# Substitutions in a nanobody against a Xanthomonadales DUF4288 protein

The target was a DUF4288 domain-containing protein from Xanthomonadales, and the sequence used may represent a single domain of it.

Target sequence: MNNFIFHTYMVGRYYPEREDVWEENIRIYKAVSLEAARSRAMVDATADEIVYQTADGYELSWKVYSISLIKELIDDALDGVEVFSRSLLNNEAKSLQRKIEP

Starting nanobody: QVQLVESGGGSVQPGGSLRLSCVVSGYSISDLAIGWFRQVPGKGLEWVSGIAPRIDVIYYADSVKGRFTISQDNAKNTVYLQMNSLKPEDTAMYYCAARFGFRPRIELMEYWGKGTQVTVSS

Backbone model:
């Protein structure tokens, strides 16, 4: 069996409408095939969907937006192995870093 | 690691008020989803309220809406649950829990406090 690394985006949509909110996660699946791993990833992501009522009178609905394979790892030795990388433009990187406070 | 410590539980009469505190250490609450959960003996955990500070969203279960208020103090890295108009049905062990992300869903919570008892009786 191989390890399959999946990237999931969840989107939170409001009713009445307001700006969407987002969450991403990365999960590892040990499976006999890519198809088996993807099926499990879809089941888990769908099970994570939920609807909340917000204090300010909105309904916030969290749904799966996308599920993508990042990579397949043939070996169980994971020490020092890169499982995810992403290119960022300068403004994107600075936006993320500006949220880090002492 | 992320640690959570609840306090503020106790005994009150019906109609009374209590304020629970959840002090978080090891990580900033501004990037966490934090929830309050409660357990009546012999029953499963019930979600009560949640907060996702980064997206400025607060959530309440229908059973506590209008009576309970969740709030935060980022300087003290603390989340509060103000409980007003308490009923005997609110008697439970109350836990705060945290996860990375925005959804304070019980199945996703990564870190749990040890709980604080709330008892509402005459």
């Amino acid at each position: 069996m191989n390890n399959f690394i999946f990237h999931t985006y969840m989107v939170g949509r409001y009713y009445p409408e307001r700006e969407d909110v987002w969450e991403e996660n990365i999960r590892i699946y040990k499976a006999v095939s890519l198809e088996a791993a993807r099926s499990r990833a879809m089941v888990d992501a769908t099970a994570d969907e939920i609807v909340y009522q917000t204090a300010d009178g909105y309904e916030l609905s969290w749904k799966v937006y996308s599920i993508s394979l990042i990579k397949e790892l043939i070996d169980d030795a994971l020490d020092g192995v890169e499982v995810f990388s992403r290119s960022l433009l300068n403004n994107e990187a600075k936006s993320l870093q500006r949220k880090i406070e002492p | 690691q992320v640690q959570l410590v609840e306090s503020g539980g106790g005994s009150v009469q019906p109609g009374g008020s209590l304020r629970l505190s959840c002090v978080v250490s090891g990580y900033s609450i501004s990037d966490l989803a934090i929830g309050w959960f409660r357990q009546v003996p012999g029953k499963g955990l019930e979600w009560v309220s949640g907060i996702a500070p980064r997206i400025d969203v607060i959530y309440y279960a229908d059973s506590v809406k209008g009576r309970f208020t969740i709030s935060q103090d980022n300087a003290k890295n603390t989340v509060y649950l103000q409980m007003n108009s308490l009923k005997p049905e609110d008697t439970a062990m109350y836990y705060c829990a945290a996860r990375f992300g925005f959804r304070p869903r019980i199945e996703l919570m990564e870190y749990w406090g040890k709980g604080t008892q709330v008892t509402v009786s005459s």

The site centered on two stretches of target strand, Val21 to Glu23 and Ile50 to Thr54. It combined a hydrophobic surface (Met10, Tyr52, Leu60, Trp62) with the acidic Glu23 and, on a helix, Asp48. The starting nanobody met it mainly through CDR2 and CDR3. Numbering is sequential along each chain and follows no antibody scheme.

All structures and binding changes came from a computational model that assessed predicted interfaces; none was measured.

## F102N and R103I

Both substitutions fell in CDR3. Binder Phe102 had rested against target Trp22 and Trp62, with a backbone hydrogen bond to Glu23. Binder Arg103 had touched target Met10, Tyr52 and Trp62, formed a salt bridge with Glu23 and hydrogen-bonded to the Asp48 backbone.

Predicted binding improved over the start, and this mutant became the parent sequence. Asn102 added a hydrogen bond to the target Trp22 backbone, both new residues lay against Trp62, and both backbones bonded to Glu23. Binder Arg105 lost its bond to the Asp48 backbone. A closer fit along the strand may have outweighed the lost salt bridge, though neither substitution could be credited separately.

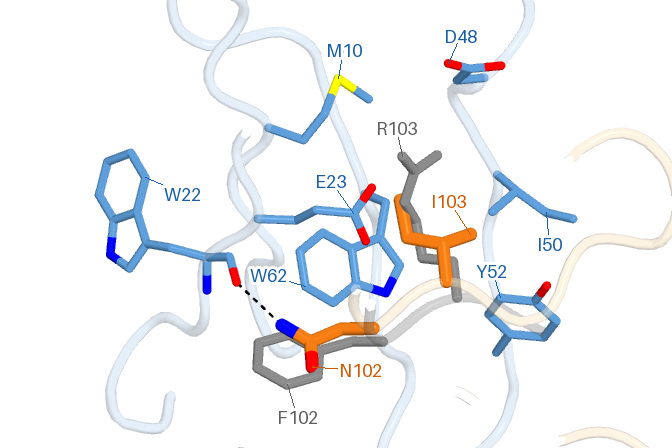
F102N and R103I near target Trp22, Glu23 and Trp62, with old side chains gray, new ones orange and target residues blue. Dashes in these pictures mark polar contacts in a single prediction; the discussion ignores those that don't recur across predictions.

## I58Y and N102R

In CDR2, Ile58 had contacted target Ala55 and paired with its backbone. In CDR3, Asn102 had engaged target Trp22, Glu23 and Trp62.

The pair was computed to be strongly unfavorable, and the parent sequence was kept. No reliable complex emerged. Either larger side chain might have disturbed the backbone bonding at its position.

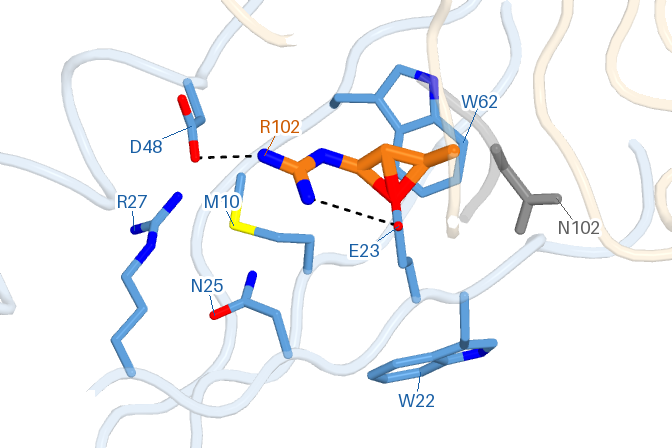
N102R with target Trp22, Glu23, Asp48 and Trp62.

## Y59G

Tyr59 of CDR2 had lain against target Tyr52 and Leu60 and hydrogen-bonded to Trp62. The substitution removed its side chain entirely.

Predicted binding was greatly improved, and Y59G was carried forward. Gly59 only grazed target Tyr52, Gln53 and Thr54, but other binder residues gained contacts. Val57 reached Tyr52, framework Tyr60 paired its backbone with that of Gln53, and framework Lys65 settled against Gln53. Despite its own contacts, the tyrosine ring had probably held the binder away from this target strand.

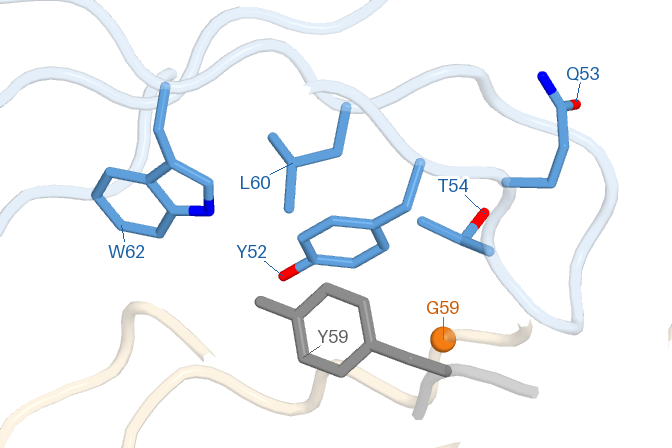
Y59G with target Tyr52, Gln53, Thr54, Leu60 and Trp62.

## G101R and P104D

Within CDR3, Gly101 had made only glancing contact with target Glu23, while Pro104 had sat against target Ile50 and Tyr52.

The predicted effect was strongly negative, so the parent sequence stood. The binding mode was left uncertain. Arginine may have lacked room, or aspartate may have been a poor replacement for a rigid, nonpolar ring on a hydrophobic surface.

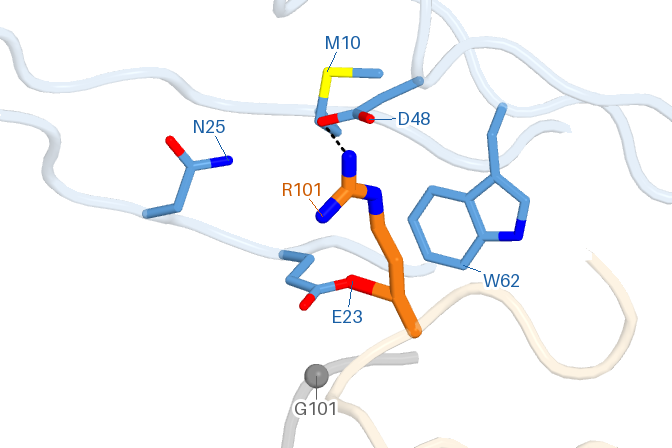
G101R with target Glu23, Asn25 and Asp48.

## D31N

Asp31 in CDR1 had just brushed target Lys99. The substitution removed its charge while preserving its size.

Predicted binding was essentially unchanged, and the mutant was not adopted. Asn31 skimmed target Lys99, Ile100 and Glu101, suggesting a peripheral position where the charge mattered little.

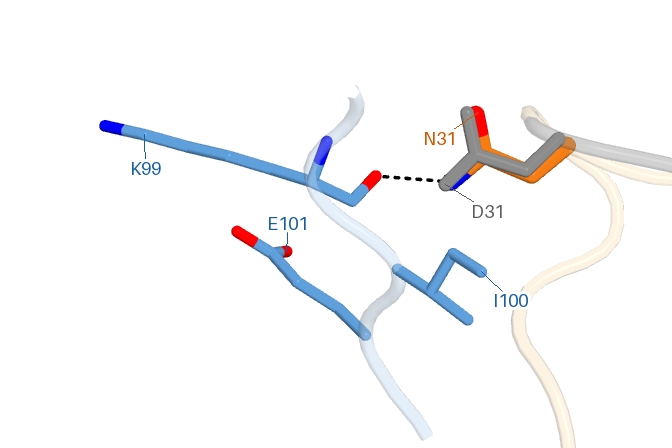
D31N with target Lys99, Ile100 and Glu101.

## R54W

Arg54 of CDR2 had leaned on Lys99 in the target's C-terminal loop.

Tryptophan reduced predicted binding, and the parent sequence was retained. The new ring lay against target Arg98 instead, while binder Asn102 lost its hydrogen bond to the Trp22 backbone. Accommodating the bulky ring may have shifted CDR3.

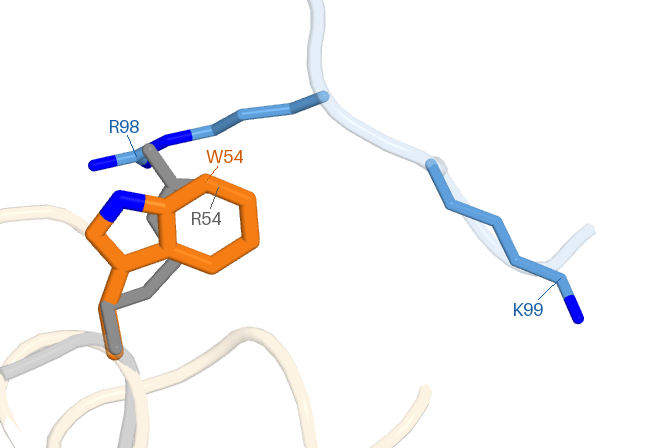
R54W with target Arg98 and Lys99.

## R54G and P104S

This mutant replaced CDR2 Arg54, which had touched target Lys99, and CDR3 Pro104, which had covered target Ile50 and Tyr52.

It was computed to be highly unfavorable and was set aside. The nanobody could not be placed with confidence. Both substitutions removed side-chain surface and allowed more backbone freedom, which could have loosened either loop.

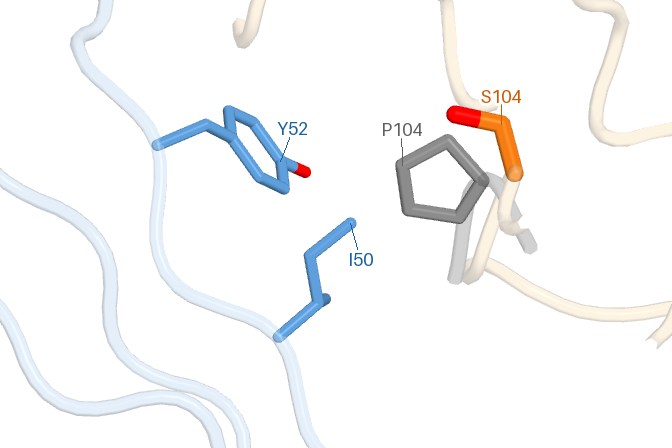
P104S with target Ile50 and Tyr52.

## G101K

CDR3 Gly101, in marginal contact with target Glu23, was changed to lysine.

Predicted binding was sharply reduced, and glycine stayed. There was no dependable pose to inspect, but here position 101 alone was responsible. Although a cation near Glu23 looked complementary, the loop probably needed the small size or unusual backbone angles of glycine, a reading consistent with the mutant containing G101R.

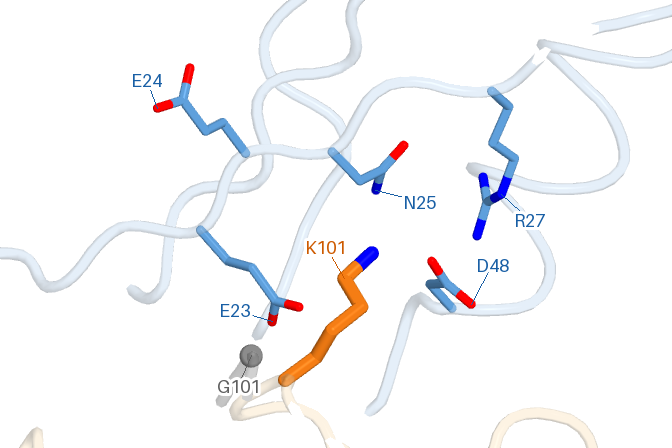
G101K with target Glu23, Glu24, Asn25, Arg27 and Asp48.

## I55R and L108D

Ile55 in CDR2 had nestled against target Val21 and Trp62, and Leu108 in CDR3 had touched target Asp48.

Together the substitutions had a large negative predicted effect and were discarded. The model found no trustworthy arrangement. A charge on the hydrophobic patch and repulsion between Asp108 and target Asp48 were both plausible causes.

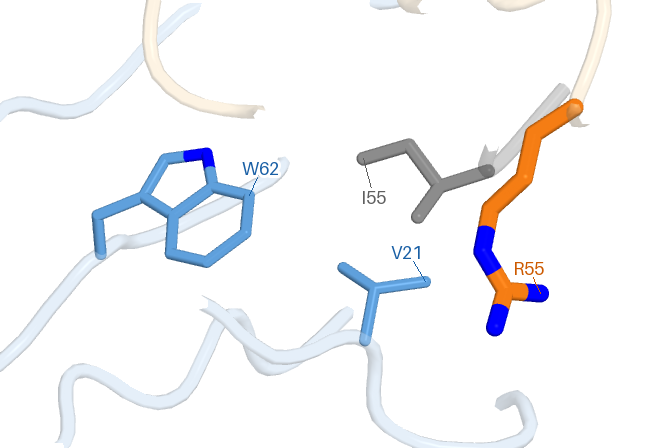
I55R with target Val21 and Trp62, the mutant overlaid on the parent's pose.

## V57L and R105L

CDR2 Val57 had contacted target Tyr52 and Leu60. CDR3 Arg105 had stretched along target Asp48 and Ile50 and hydrogen-bonded to the Ala47 backbone.

Predicted binding was much reduced, leaving the parent sequence in place. Leu57 still touched Leu60 but exchanged Tyr52 for Thr54. Leu105 kept the packing of the arginine without its hydrogen bond, which a leucine side chain cannot donate. Either loss could have contributed.

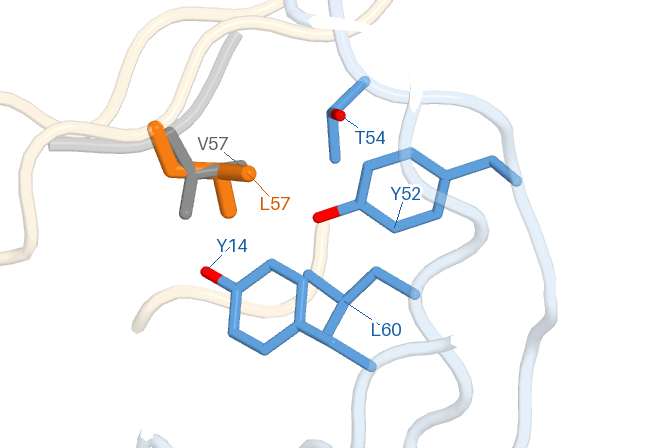
V57L with target Tyr14, Tyr52, Thr54 and Leu60.

## I103F

In the parent sequence, CDR3 Ile103 had fitted among target Met10, Glu23 and Trp62, its backbone bonded to Glu23.

Phenylalanine was computed to be very unfavorable and was not kept. Its contacts could not be assigned reliably. Since both residues are hydrophobic, shape was the likely issue: the rigid ring may not have fitted a space that accepted compact isoleucine or flexible arginine.

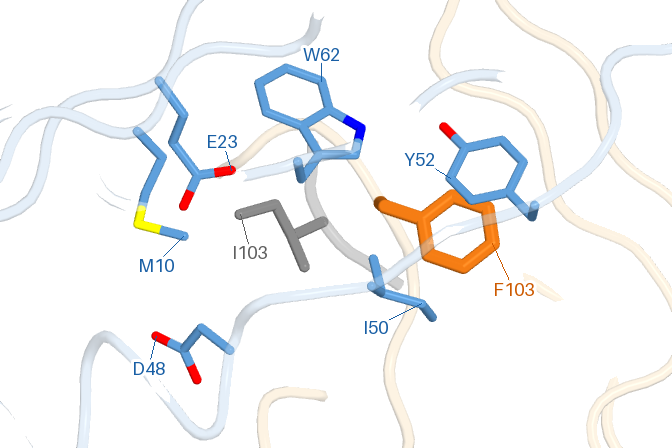
I103F with target Met10, Glu23, Tyr52 and Trp62.

## R54N and G101T

Small polar residues replaced CDR2 Arg54, which had rested on target Lys99, and CDR3 Gly101, which had scarcely reached target Glu23.

The predicted effect was again strongly negative, and neither substitution was retained. No well-defined complex resulted. An intolerance of side chains at position 101 would fit, although R54N could also have played a part.

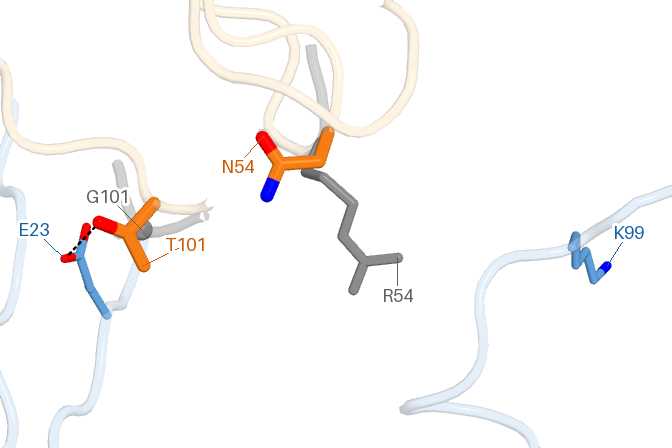
R54N and G101T with target Glu23 and Lys99.

## L108K

Leu108 of CDR3 had lain against target Asp48.

Lysine improved predicted binding, and the mutant became the parent sequence. Lys108 kept that contact and formed salt bridges with target Glu23 and Asp48, while binder Phe100 gained contact with target Arg98. Pairing with the acids apparently outweighed the nearby like charge of target Arg27.

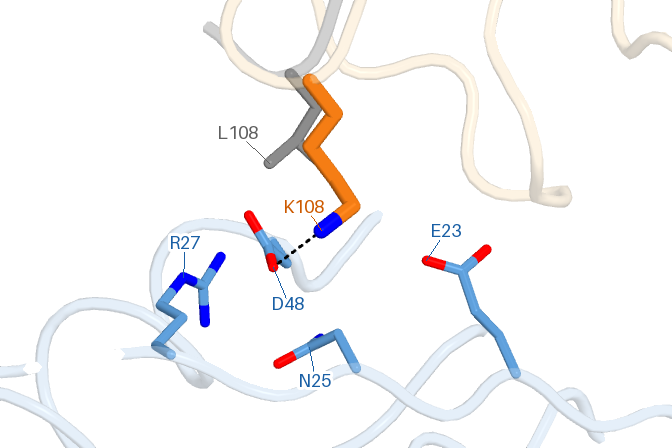
L108K with target Glu23, Asn25, Arg27 and Asp48.

## G59E

CDR2 Gly59 had sat at the edge of contact with target Tyr52, Gln53 and Thr54.

With glutamate, predicted binding was reduced, so glycine remained. Glu59 touched Tyr52, but binder Trp47 and Val57 lost that ring, and the backbone bond from binder Tyr60 to target Gln53 disappeared. New contacts from binder Val57 to Thr54 and binder Arg105 to the Glu49 backbone evidently did not compensate. The side chain probably pushed the strands apart, as inferred for tyrosine.

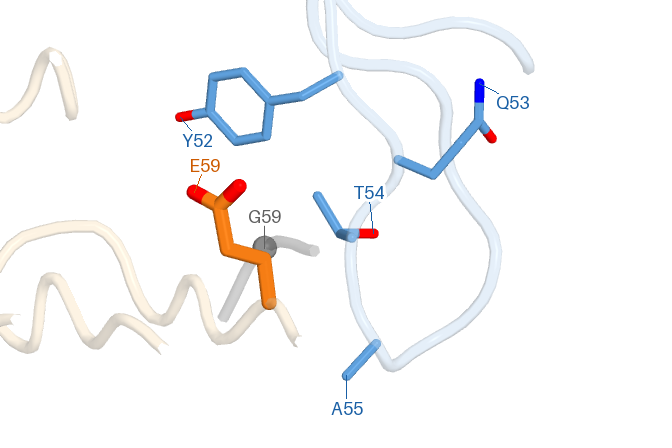
G59E with target Tyr52, Gln53, Thr54 and Ala55.

## D31N and N102L

CDR1 Asp31 had lightly touched target Lys99. CDR3 Asn102 had hydrogen-bonded to the target Trp22 backbone and to Glu23, and had contacted Trp62.

This mutant was computed to be unfavorable and was dropped. Asn31 stayed peripheral. Leu102 kept the Glu23 and Trp62 contacts but lost the Trp22 bond. Binder Trp47 and Ile55 left target Tyr52 and Trp62, respectively, and the backbone pairing with Gln53 was lost, despite gains at Thr54 and Glu49. Because D31N alone had been neutral in an earlier parent sequence, losing the amide at 102 was the likelier cause.

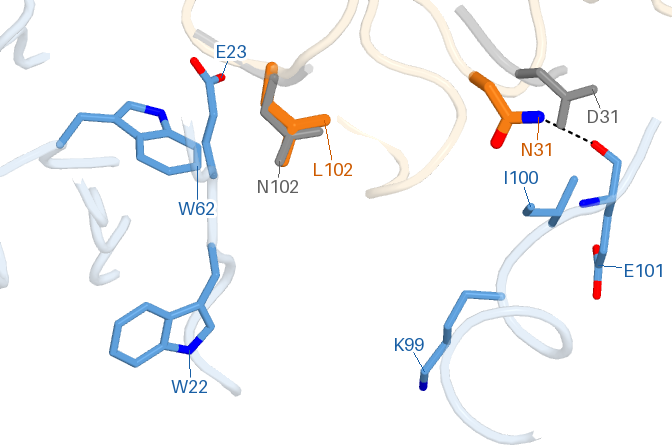
D31N and N102L with target Trp22, Glu23, Trp62 and Lys99.

## G59D

Aspartate replaced CDR2 Gly59, which had only skirted the target strand from Tyr52 to Thr54.

Predicted binding was greatly reduced, and the parent sequence was kept. Asp59 met Tyr52 while binder Trp47 and Val57 lost it, and binder Tyr60 no longer paired with Gln53. Contacts appeared elsewhere, with target Thr54, Arg98 and Glu101. Crowding again seemed likely, though the contacts did not explain why aspartate cost more than glutamate.

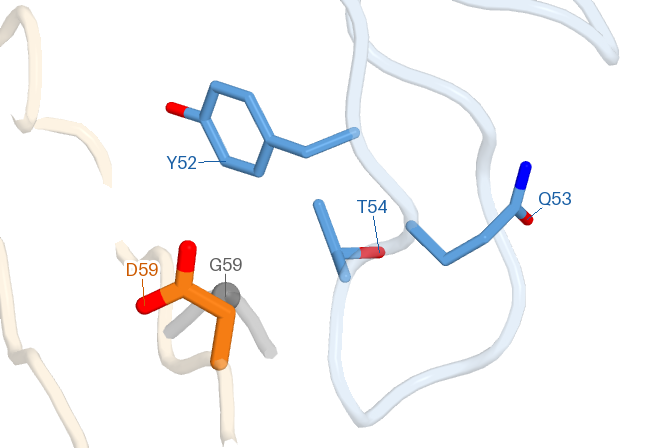
G59D with target Tyr52, Gln53 and Thr54.

## Y59G, F102N, R103I and L108K together

The best design carried these four substitutions. Its predicted binding was greatly improved over the start, and its interface was modelled with confidence.

Final sequence: QVQLVESGGGSVQPGGSLRLSCVVSGYSISDLAIGWFRQVPGKGLEWVSGIAPRIDVIGYADSVKGRFTISQDNAKNTVYLQMNSLKPEDTAMYYCAARFGNIPRIEKMEYWGKGTQVTVSS

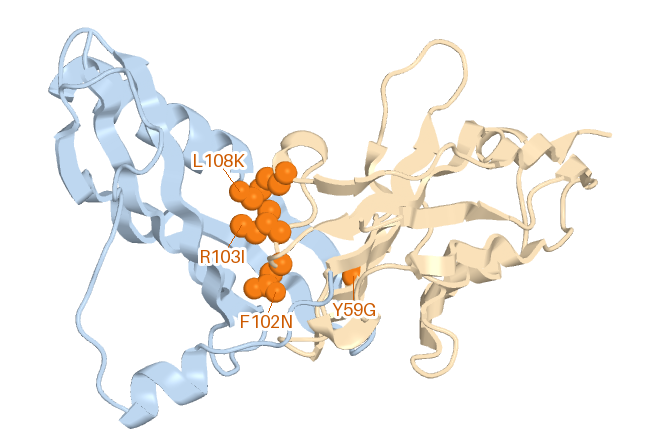
The final complex, with the target pale blue, the binder pale orange and side chains that differ from the start as orange spheres.

The predictions favored a binder that lay close enough to hydrogen-bond along the target's strands. Binder Ile58 and Tyr60 paired with target Ala55 and Gln53, best with glycine at 59. A small amide at 102 and a compact aliphatic residue at 103 together suited target Trp22, Glu23 and Trp62. Nonpolar binder residues Trp47, Ile55, Val57 and Pro104 covered the surface around target Tyr52 and Trp62. Cations at 99 and 108 met the acidic patch of Glu23 and Asp48, and Arg105 bonded to the helix backbone.

The predictions disfavored every side chain tried at 59, lysine at 101, phenylalanine at 103, tryptophan at 54 and probably leucine at 102. Paired substitutions also argued, less directly, against other side chains at 101, replacing Pro104 or Arg105, enlarging 57 or 58, and placing a charge at 55 or an acid at 108.